The target is a DUF1922 domain-containing protein from a Candidatus Bathyarchaeota archaeon, possibly just one domain of it. The site centers on a cysteine-containing loop and the strands and helices beside it.

Target sequence: MSKRQFKIYKCPECGRLSLTSSSKSAKCPYCSTVVHLTPSRILARFQNAREASEYLKRLKSRKSEFKML

Starting nanobody: QVQLQESGGGLVQAGGSLRLSCAASGNSVSLYVVGWYRQAPGKERELVASIYRKGNTNYADSVKGRFTISRDNAKNTVYLQMNSLKPEDTAVYYCAARNPGADKYGDDSERDYQYWGQGTQVTVSS

Here is the predicted structure of the unmutated complex.
């Protein structure tokens, strides 16, 4: 059973959504800000990378969901 | 820390344009995520546009292609250029600012904005 958890989070400095498997912090791939992964910043969690990647792709293609949350 | 003052509102005919200004004082506007909100009578306040410190912008679907948010750090001011105005754009427009880490749930909700201007009225006549 994998110990890794894949998380989708929002960068506080640029507002873009990204995927990470890190537990405590992640470097935003768009603006290089080190983001501390508090529970409120994690939008969704997954046990495998494929599910996480597909979910992120859907969110980015559906712009209205970025504003709602 | 920062005080915000809106200006540029007024009465305009449908199809017209206005540019709202949000002048910041007490601190640099570049330290904040800045948003424009609006509230029409009987409706909830809604996000119109926002600009993050790194320059990324977001827009409500109802204003995309018509409104543009921008920031001029030398003038310590954020602007909302509003083109192709419609009667449904009639509202009080508020400038708001928050620290980048202040969005408790990552959803950029109005509850996360600590600093607000007093608002400027925009009225679009048909």
């Amino acid at each position: 059973m994998s110990k890794r958890q894949f998380k989708i989070y929002k960068c506080p400095e640029c507002g873009r959504l990204s995927l990470t498997s890190s537990s405590k912090s992640a470097k935003c791939p768009y603006c290089s800000t080190v983001v501390h992964l508090t529970p409120s910043r994690i939008l969704a969690r997954f046990q495998n990378a494929r599910e996480a990647s597909e979910y992120l792709k859907r969110l980015k293609s559906r712009k209205s969901e970025f504003k709602m949350l | 820390q920062v005080q915000l003052q809106e200006s540029g509102g007024g009465l305009v005919q449908a199809g017209g344009s206005l540019r709202l200004s949000c002048a910041a004082s007490g601190n640099s506007v570049s330290l904040y995520v800045v948003g424009w909100y609006r509230q029409a009578p009987g409706k909830e306040r809604e996000l119109v546009a926002s600009i993050y410190r790194k320059g990324n912008t977001n827009y409500a679907d109802s204003v995309k292609g018509r409104f543009t948010i921008s920031r001029d750090n030398a003038k310590n001011t954020v602007y909302l250029q509003m083109n192709s105005l419609k009667p449904e754009d009639t509202a009080v427009y508020y400038c708001a600012a928050r620290n980048p880490g202040a969005d408790k749930y990552g959803d950029d909700s109005e509850r996360d904005y600590q600093y607000w201007g007093q608002g400027t009225q925009v009225t679009v006549s048909s």

Numbering runs sequentially along each chain, without an antibody scheme. Every structure and binding outcome here is a prediction from a modelled interface, not a measurement.

Initially, the binder's CDR2 loop lays Tyr52, Arg53, Lys54 and Asn56 along target residues Glu13 to Arg16. In CDR3, Pro100 rests against target Pro12 and Glu13. Each candidate changes the template, the best binder so far.

## Candidate 1

Q: Any binding benefit from glycine 106 to serine with aspartate 108 to arginine?

A: None, the pair is a predicted liability. In the template, Gly106's backbone hydrogen-bonds to target Lys10, and Asp108 lies nearby. Arginine might repel that lysine, but the candidate has no reliable pose to check.

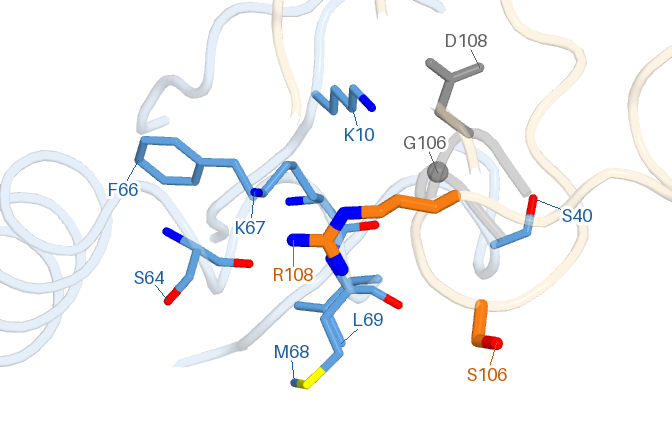
Glycine 106 to serine and aspartate 108 to arginine are overlaid on the template near target Lys10, with old side chains gray, new ones orange and target residues blue. Each close-up shows one of several predicted models, with close polar atoms joined by dashes; the text goes by what most predictions agree on, which may be fewer bonds.

## Candidate 2

Q: With tyrosine 52 to lysine and lysine 104 to tyrosine, does the binder hold on as well as before?

A: No, it is predicted to hold less well. Tyr52 covers target Glu13, Cys14 and Gly15 and hydrogen-bonds to Lys10, whereas binder Lys104 only grazes target Ser40. No clear pose emerges, but losing the ring is the likelier cost.

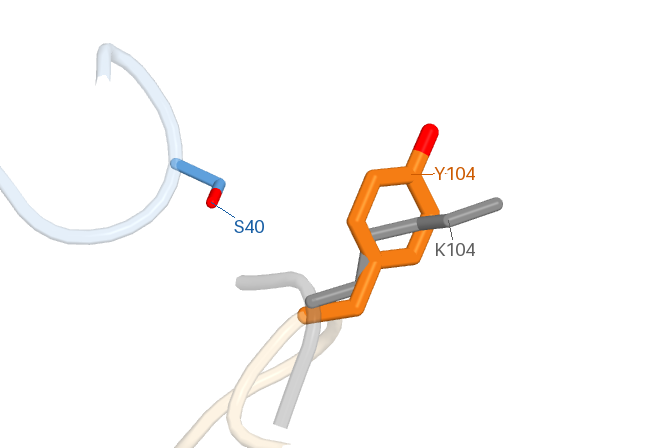
Lysine 104 to tyrosine is overlaid near target Ser40.

## Candidate 3

Q: Does tyrosine 105 to serine with glycine 106 to aspartate sacrifice binding strength?

A: Yes, predicted strength falls. Tyr105 only brushes the target. Aspartate might seem to suit target Lys10, but the existing backbone bond may need glycine's flexibility. The new contacts are uncertain.

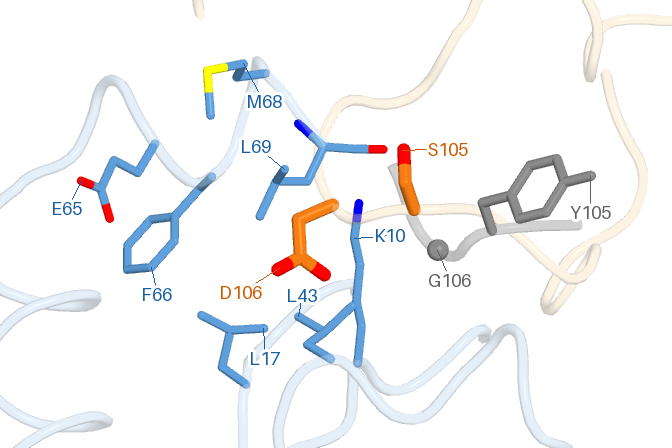
Tyrosine 105 to serine and glycine 106 to aspartate are overlaid near target Lys10, Leu43 and Leu69.

## Candidate 4

Q: How would valine 33 to isoleucine, asparagine 58 to aspartate and glycine 101 to asparagine change the interaction?

A: They would be expected to strengthen it, and this becomes the template. Where Asn58 has no steady partner, Asp58 forms a salt bridge with target Lys63. Positions 33 and 101 remain marginal contacts.

The pose also shifts. Binder Asp103 gains a salt bridge with target Arg41 and a backbone hydrogen bond to Ser40, while the binder loses Arg53's packing and the backbone bonds from Lys54 and Gly106. Charge pairing plausibly outweighs those losses, though no single change can claim the gain.

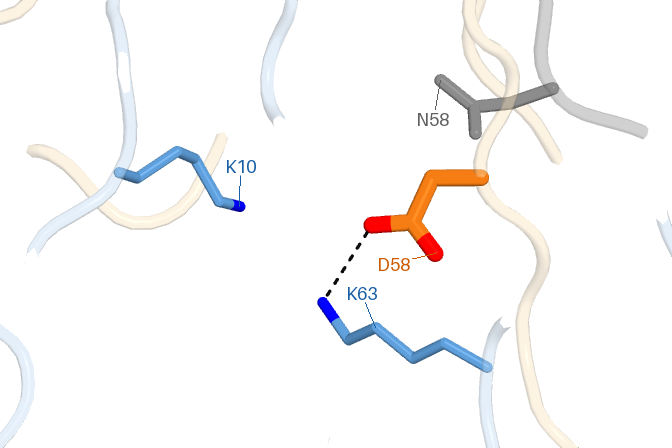
Asparagine 58 to aspartate appears with target Lys10 and Lys63.

## Candidate 5

Q: After lysine 54 to arginine and asparagine 101 to aspartate, how well does this binder bind?

A: About as well as before, by prediction, so the template stays. Lys54 lies against target Glu13, Cys14 and Cys31. Arginine keeps the cysteine contacts, forms a salt bridge with Glu13 and hydrogen-bonds to target Thr33, while position 101 stays peripheral. Extra polar contacts need not bring a net gain.

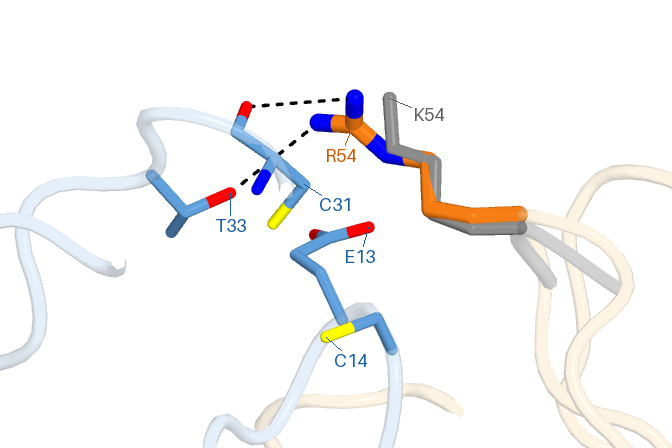
Lysine 54 to arginine appears with target Glu13, Cys14, Cys31 and Thr33.

## Candidate 6

Q: Any binding benefit from tyrosine 52 to leucine, lysine 54 to arginine and tyrosine 105 to arginine?

A: None, they are a large predicted liability, with no dependable pose. Arg54 is tolerated in the previous candidate, so suspicion falls on the lost tyrosines. Leucine may not cover the target loop as Tyr52's flat ring does.

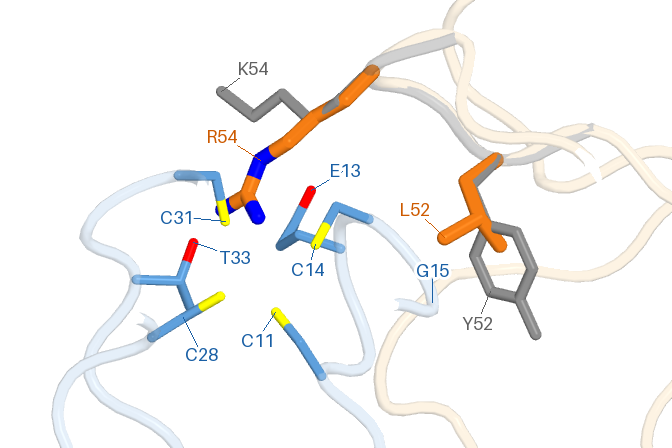
Tyrosine 52 to leucine and lysine 54 to arginine are overlaid near target Glu13, Cys14 and Cys31.

## Candidate 7

Q: With tyrosine 52 to leucine and aspartate 58 to asparagine, does the binder still hold on as well?

A: No, its predicted hold is far weaker. The candidate cannot be placed reliably, perhaps because it gives up both the ring against the target loop and the charge that pairs with target Lys63.

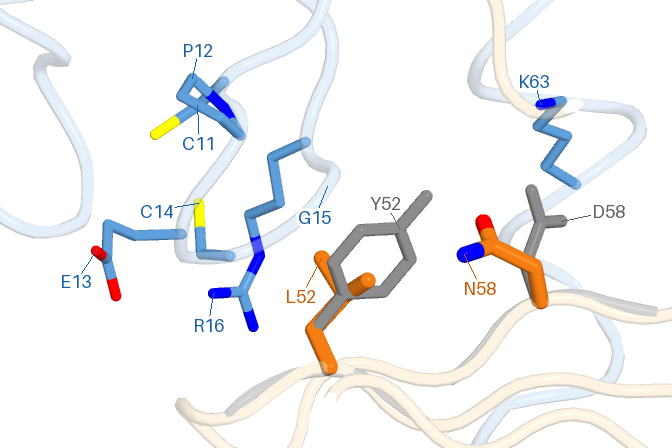
Tyrosine 52 to leucine and aspartate 58 to asparagine are overlaid near target Glu13, Gly15 and Lys63.

## Candidate 8

Q: Does isoleucine 33 to tyrosine with glycine 106 to asparagine sacrifice binding strength?

A: Yes, much of the predicted strength goes. Ile33, in CDR1, just reaches target Pro12, and Gly106 skims target Ser40. Larger side chains may crowd the interface, though no trustworthy pose confirms this.

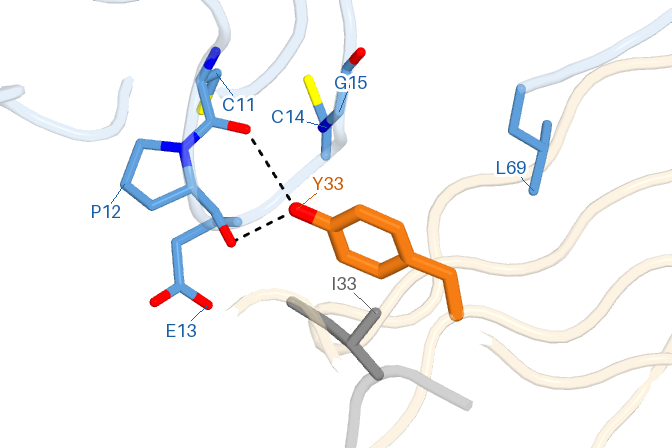
Isoleucine 33 to tyrosine appears with target Pro12 and Glu13.

## Candidate 9

Q: How would threonine 57 to glycine and aspartate 103 to glycine change the interaction?

A: They would greatly weaken it in the model, leaving the pose unresolved. Thr57 has no steady target contact, so losing Asp103's salt bridge to target Arg41 is the readier explanation. The glycines could also loosen both loops.

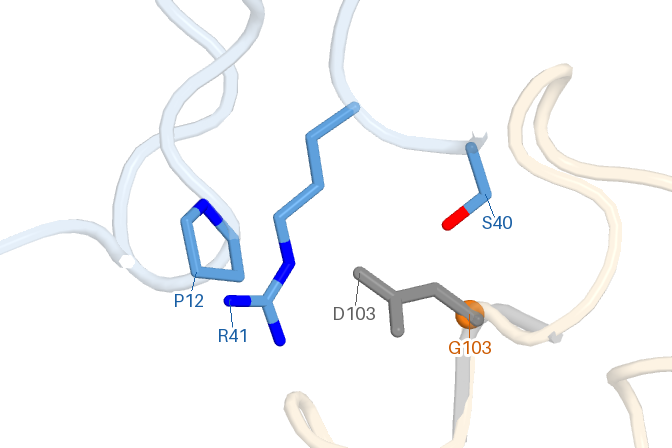
Aspartate 103 to glycine is overlaid near target Ser40 and Arg41.

## Candidate 10

Q: After isoleucine 33 to valine, asparagine 99 to aspartate and lysine 104 to tyrosine, how well does this binder bind?

A: Far less well, by prediction. These positions touch the target lightly at most, and the candidate has no clear pose, so contacts do not explain the drop.

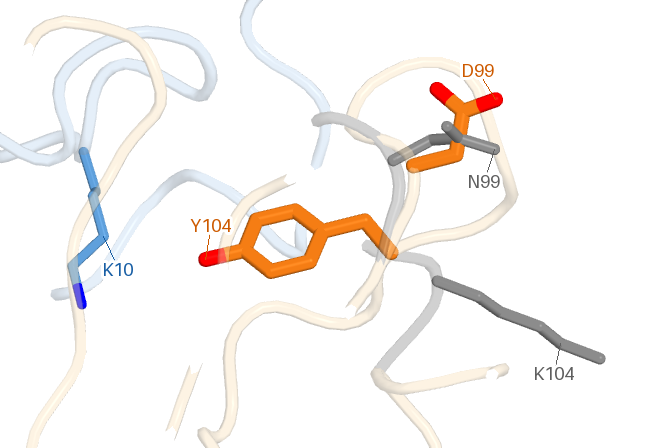
Asparagine 99 to aspartate and lysine 104 to tyrosine are overlaid near target Lys10.

## Candidate 11

Q: Any binding benefit from isoleucine 33 to valine with proline 100 to serine?

A: Yes, a predicted benefit, and both changes enter the template. Pro100 leans on target Glu13, whereas Ser100 sits against target Pro12 and hydrogen-bonds to its backbone. Binder Arg53 and Lys54 also gain backbone-to-backbone bonds with Glu13. Serine can donate hydrogen bonds where proline cannot, which may explain the gain, though valine, still only grazing Pro12, could contribute.

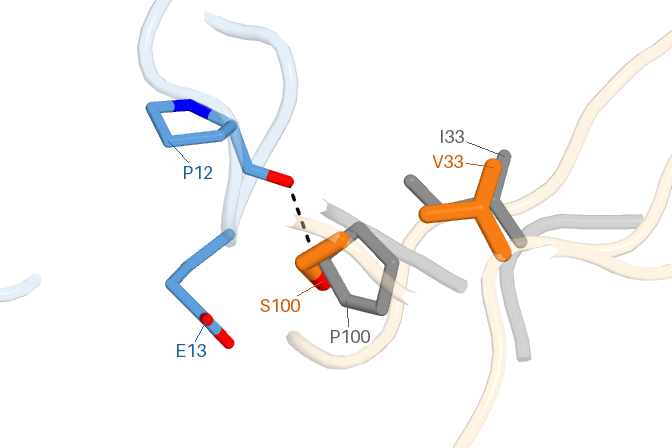
Proline 100 to serine and isoleucine 33 to valine appear with target Pro12 and Glu13.

## Candidate 12

Q: With tyrosine 52 to glutamate and aspartate 103 to histidine, does the binder hold on as well as before?

A: No, it is expected to hold far less well. No reliable pose remains, plausibly because both the aromatic cover on the target loop and the acid facing target Arg41 are gone.

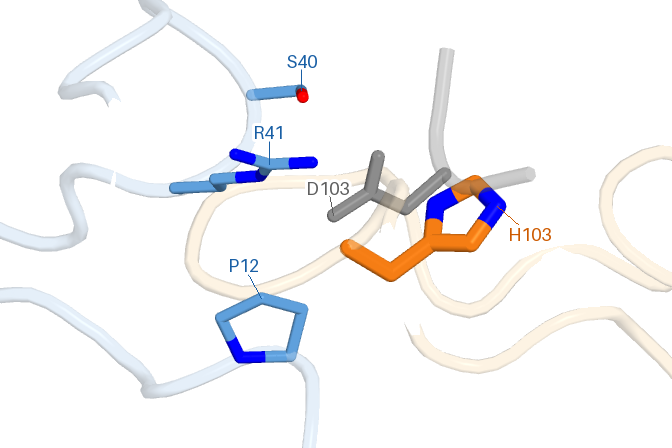
Aspartate 103 to histidine is overlaid near target Ser40 and Arg41.

## Candidate 13

Q: Does tyrosine 52 to glutamate with serine 100 to threonine sacrifice binding strength?

A: Yes, computed strength drops sharply, and the pose is uncertain. Glutamate replaces the ring with a negative charge that may repel target Glu13. Threonine keeps a hydroxyl, but its methyl group might crowd target Pro12.

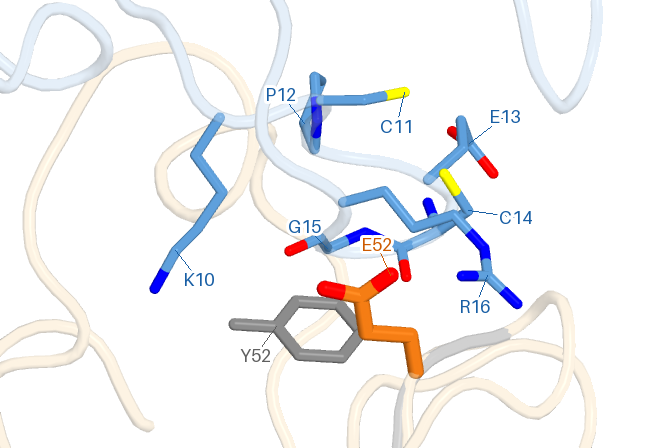
Tyrosine 52 to glutamate is overlaid near target Glu13, Cys14 and Gly15.

## Candidate 14

Q: How would serine 100 to proline and asparagine 101 to glycine change the interaction?

A: They would be expected to weaken it greatly. Both restore starting residues, and no convincing pose results. Proline cannot make serine's bond to target Pro12. Asn101 only brushes target Arg41, but may help shape CDR3.

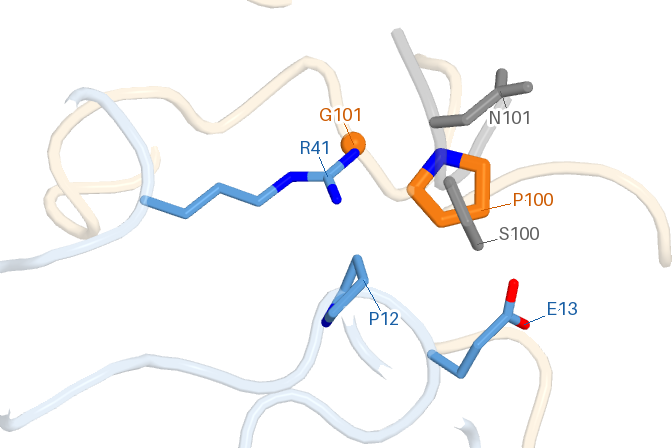
Serine 100 to proline and asparagine 101 to glycine appear with target Pro12, Glu13 and Arg41.

## Candidate 15

Q: After serine 100 to glycine and tyrosine 105 to phenylalanine, how well does this binder bind?

A: Far less well in the model, with no settled pose. Each change removes a hydroxyl. Ser100 bonds to target Pro12 while Tyr105 only skims target Ser40, so the serine is probably the greater loss.

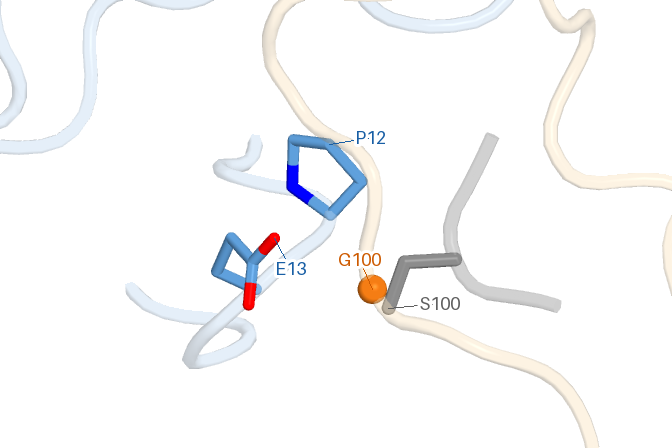
Serine 100 to glycine appears with target Pro12 and Glu13.

## Candidate 16

Q: Any binding benefit from tyrosine 59 to glutamate with aspartate 107 to glycine?

A: Yes, a predicted benefit, and both are kept. Position 59 has no steady target contact before or after, and position 107 loses a light touch on target Ser40. Elsewhere, binder Ser100 gains a hydrogen bond to target Glu13, and Gly106 regains its backbone bond to target Lys10. The effect seems indirect, perhaps through CDR3 settling differently.

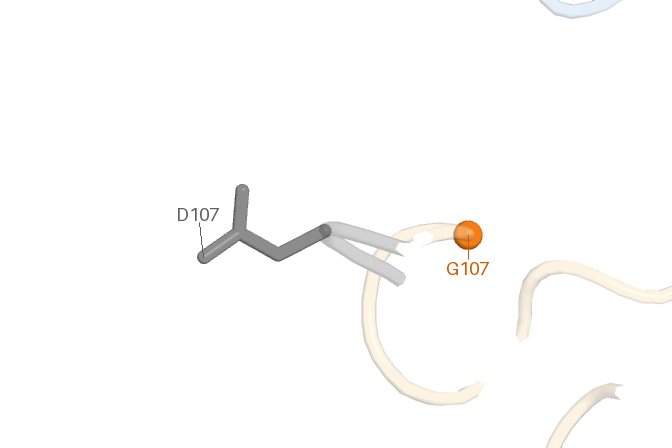
Aspartate 107 to glycine appears with the old binder laid onto the new pose and no target residue close enough to draw.

## What the target wants

Candidate 16 is the best overall, with predicted binding far better than the start and a moderately confident interface. It carries forward Asp58, Glu59, Ser100, Asn101 and Gly107.

Final sequence: QVQLQESGGGLVQAGGSLRLSCAASGNSVSLYVVGWYRQAPGKERELVASIYRKGNTDEADSVKGRFTISRDNAKNTVYLQMNSLKPEDTAVYYCAARNSNADKYGGDSERDYQYWGQGTQVTVSS

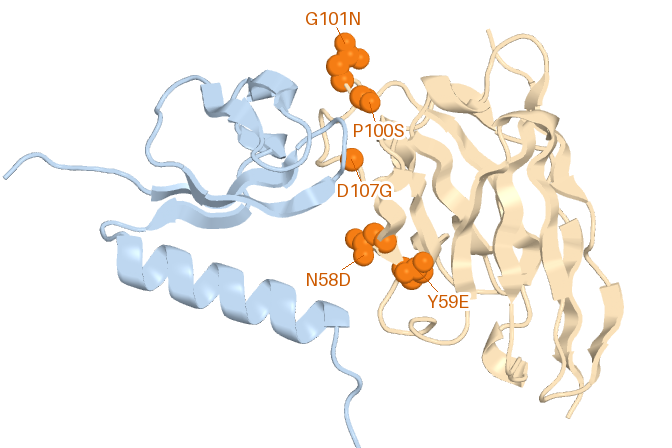
The final complex shows the target in pale blue, the binder in pale orange and side chains that differ from the start as orange spheres.

The predictions favor a binder that grips the target's Pro12 to Arg16 stretch with an aromatic Tyr52, a positive Arg53 against Glu13, a hydrogen-bonding Asn56 and a small hydroxyl-bearing Ser100. Position 54 suits a long basic side chain, either lysine or arginine.

Around that core, they favor acids facing the target's positive residues: binder Asp58 with target Lys63, Asp103 with Arg41, and Asp108 with Lys10. Glycines at binder positions 106 and 107 may help CDR3 fit.

They disfavor replacing the binder's Tyr52 or Ser100, removing those acids, or giving Gly106 a side chain. Because every candidate combines changes, each of these preferences remains an inference.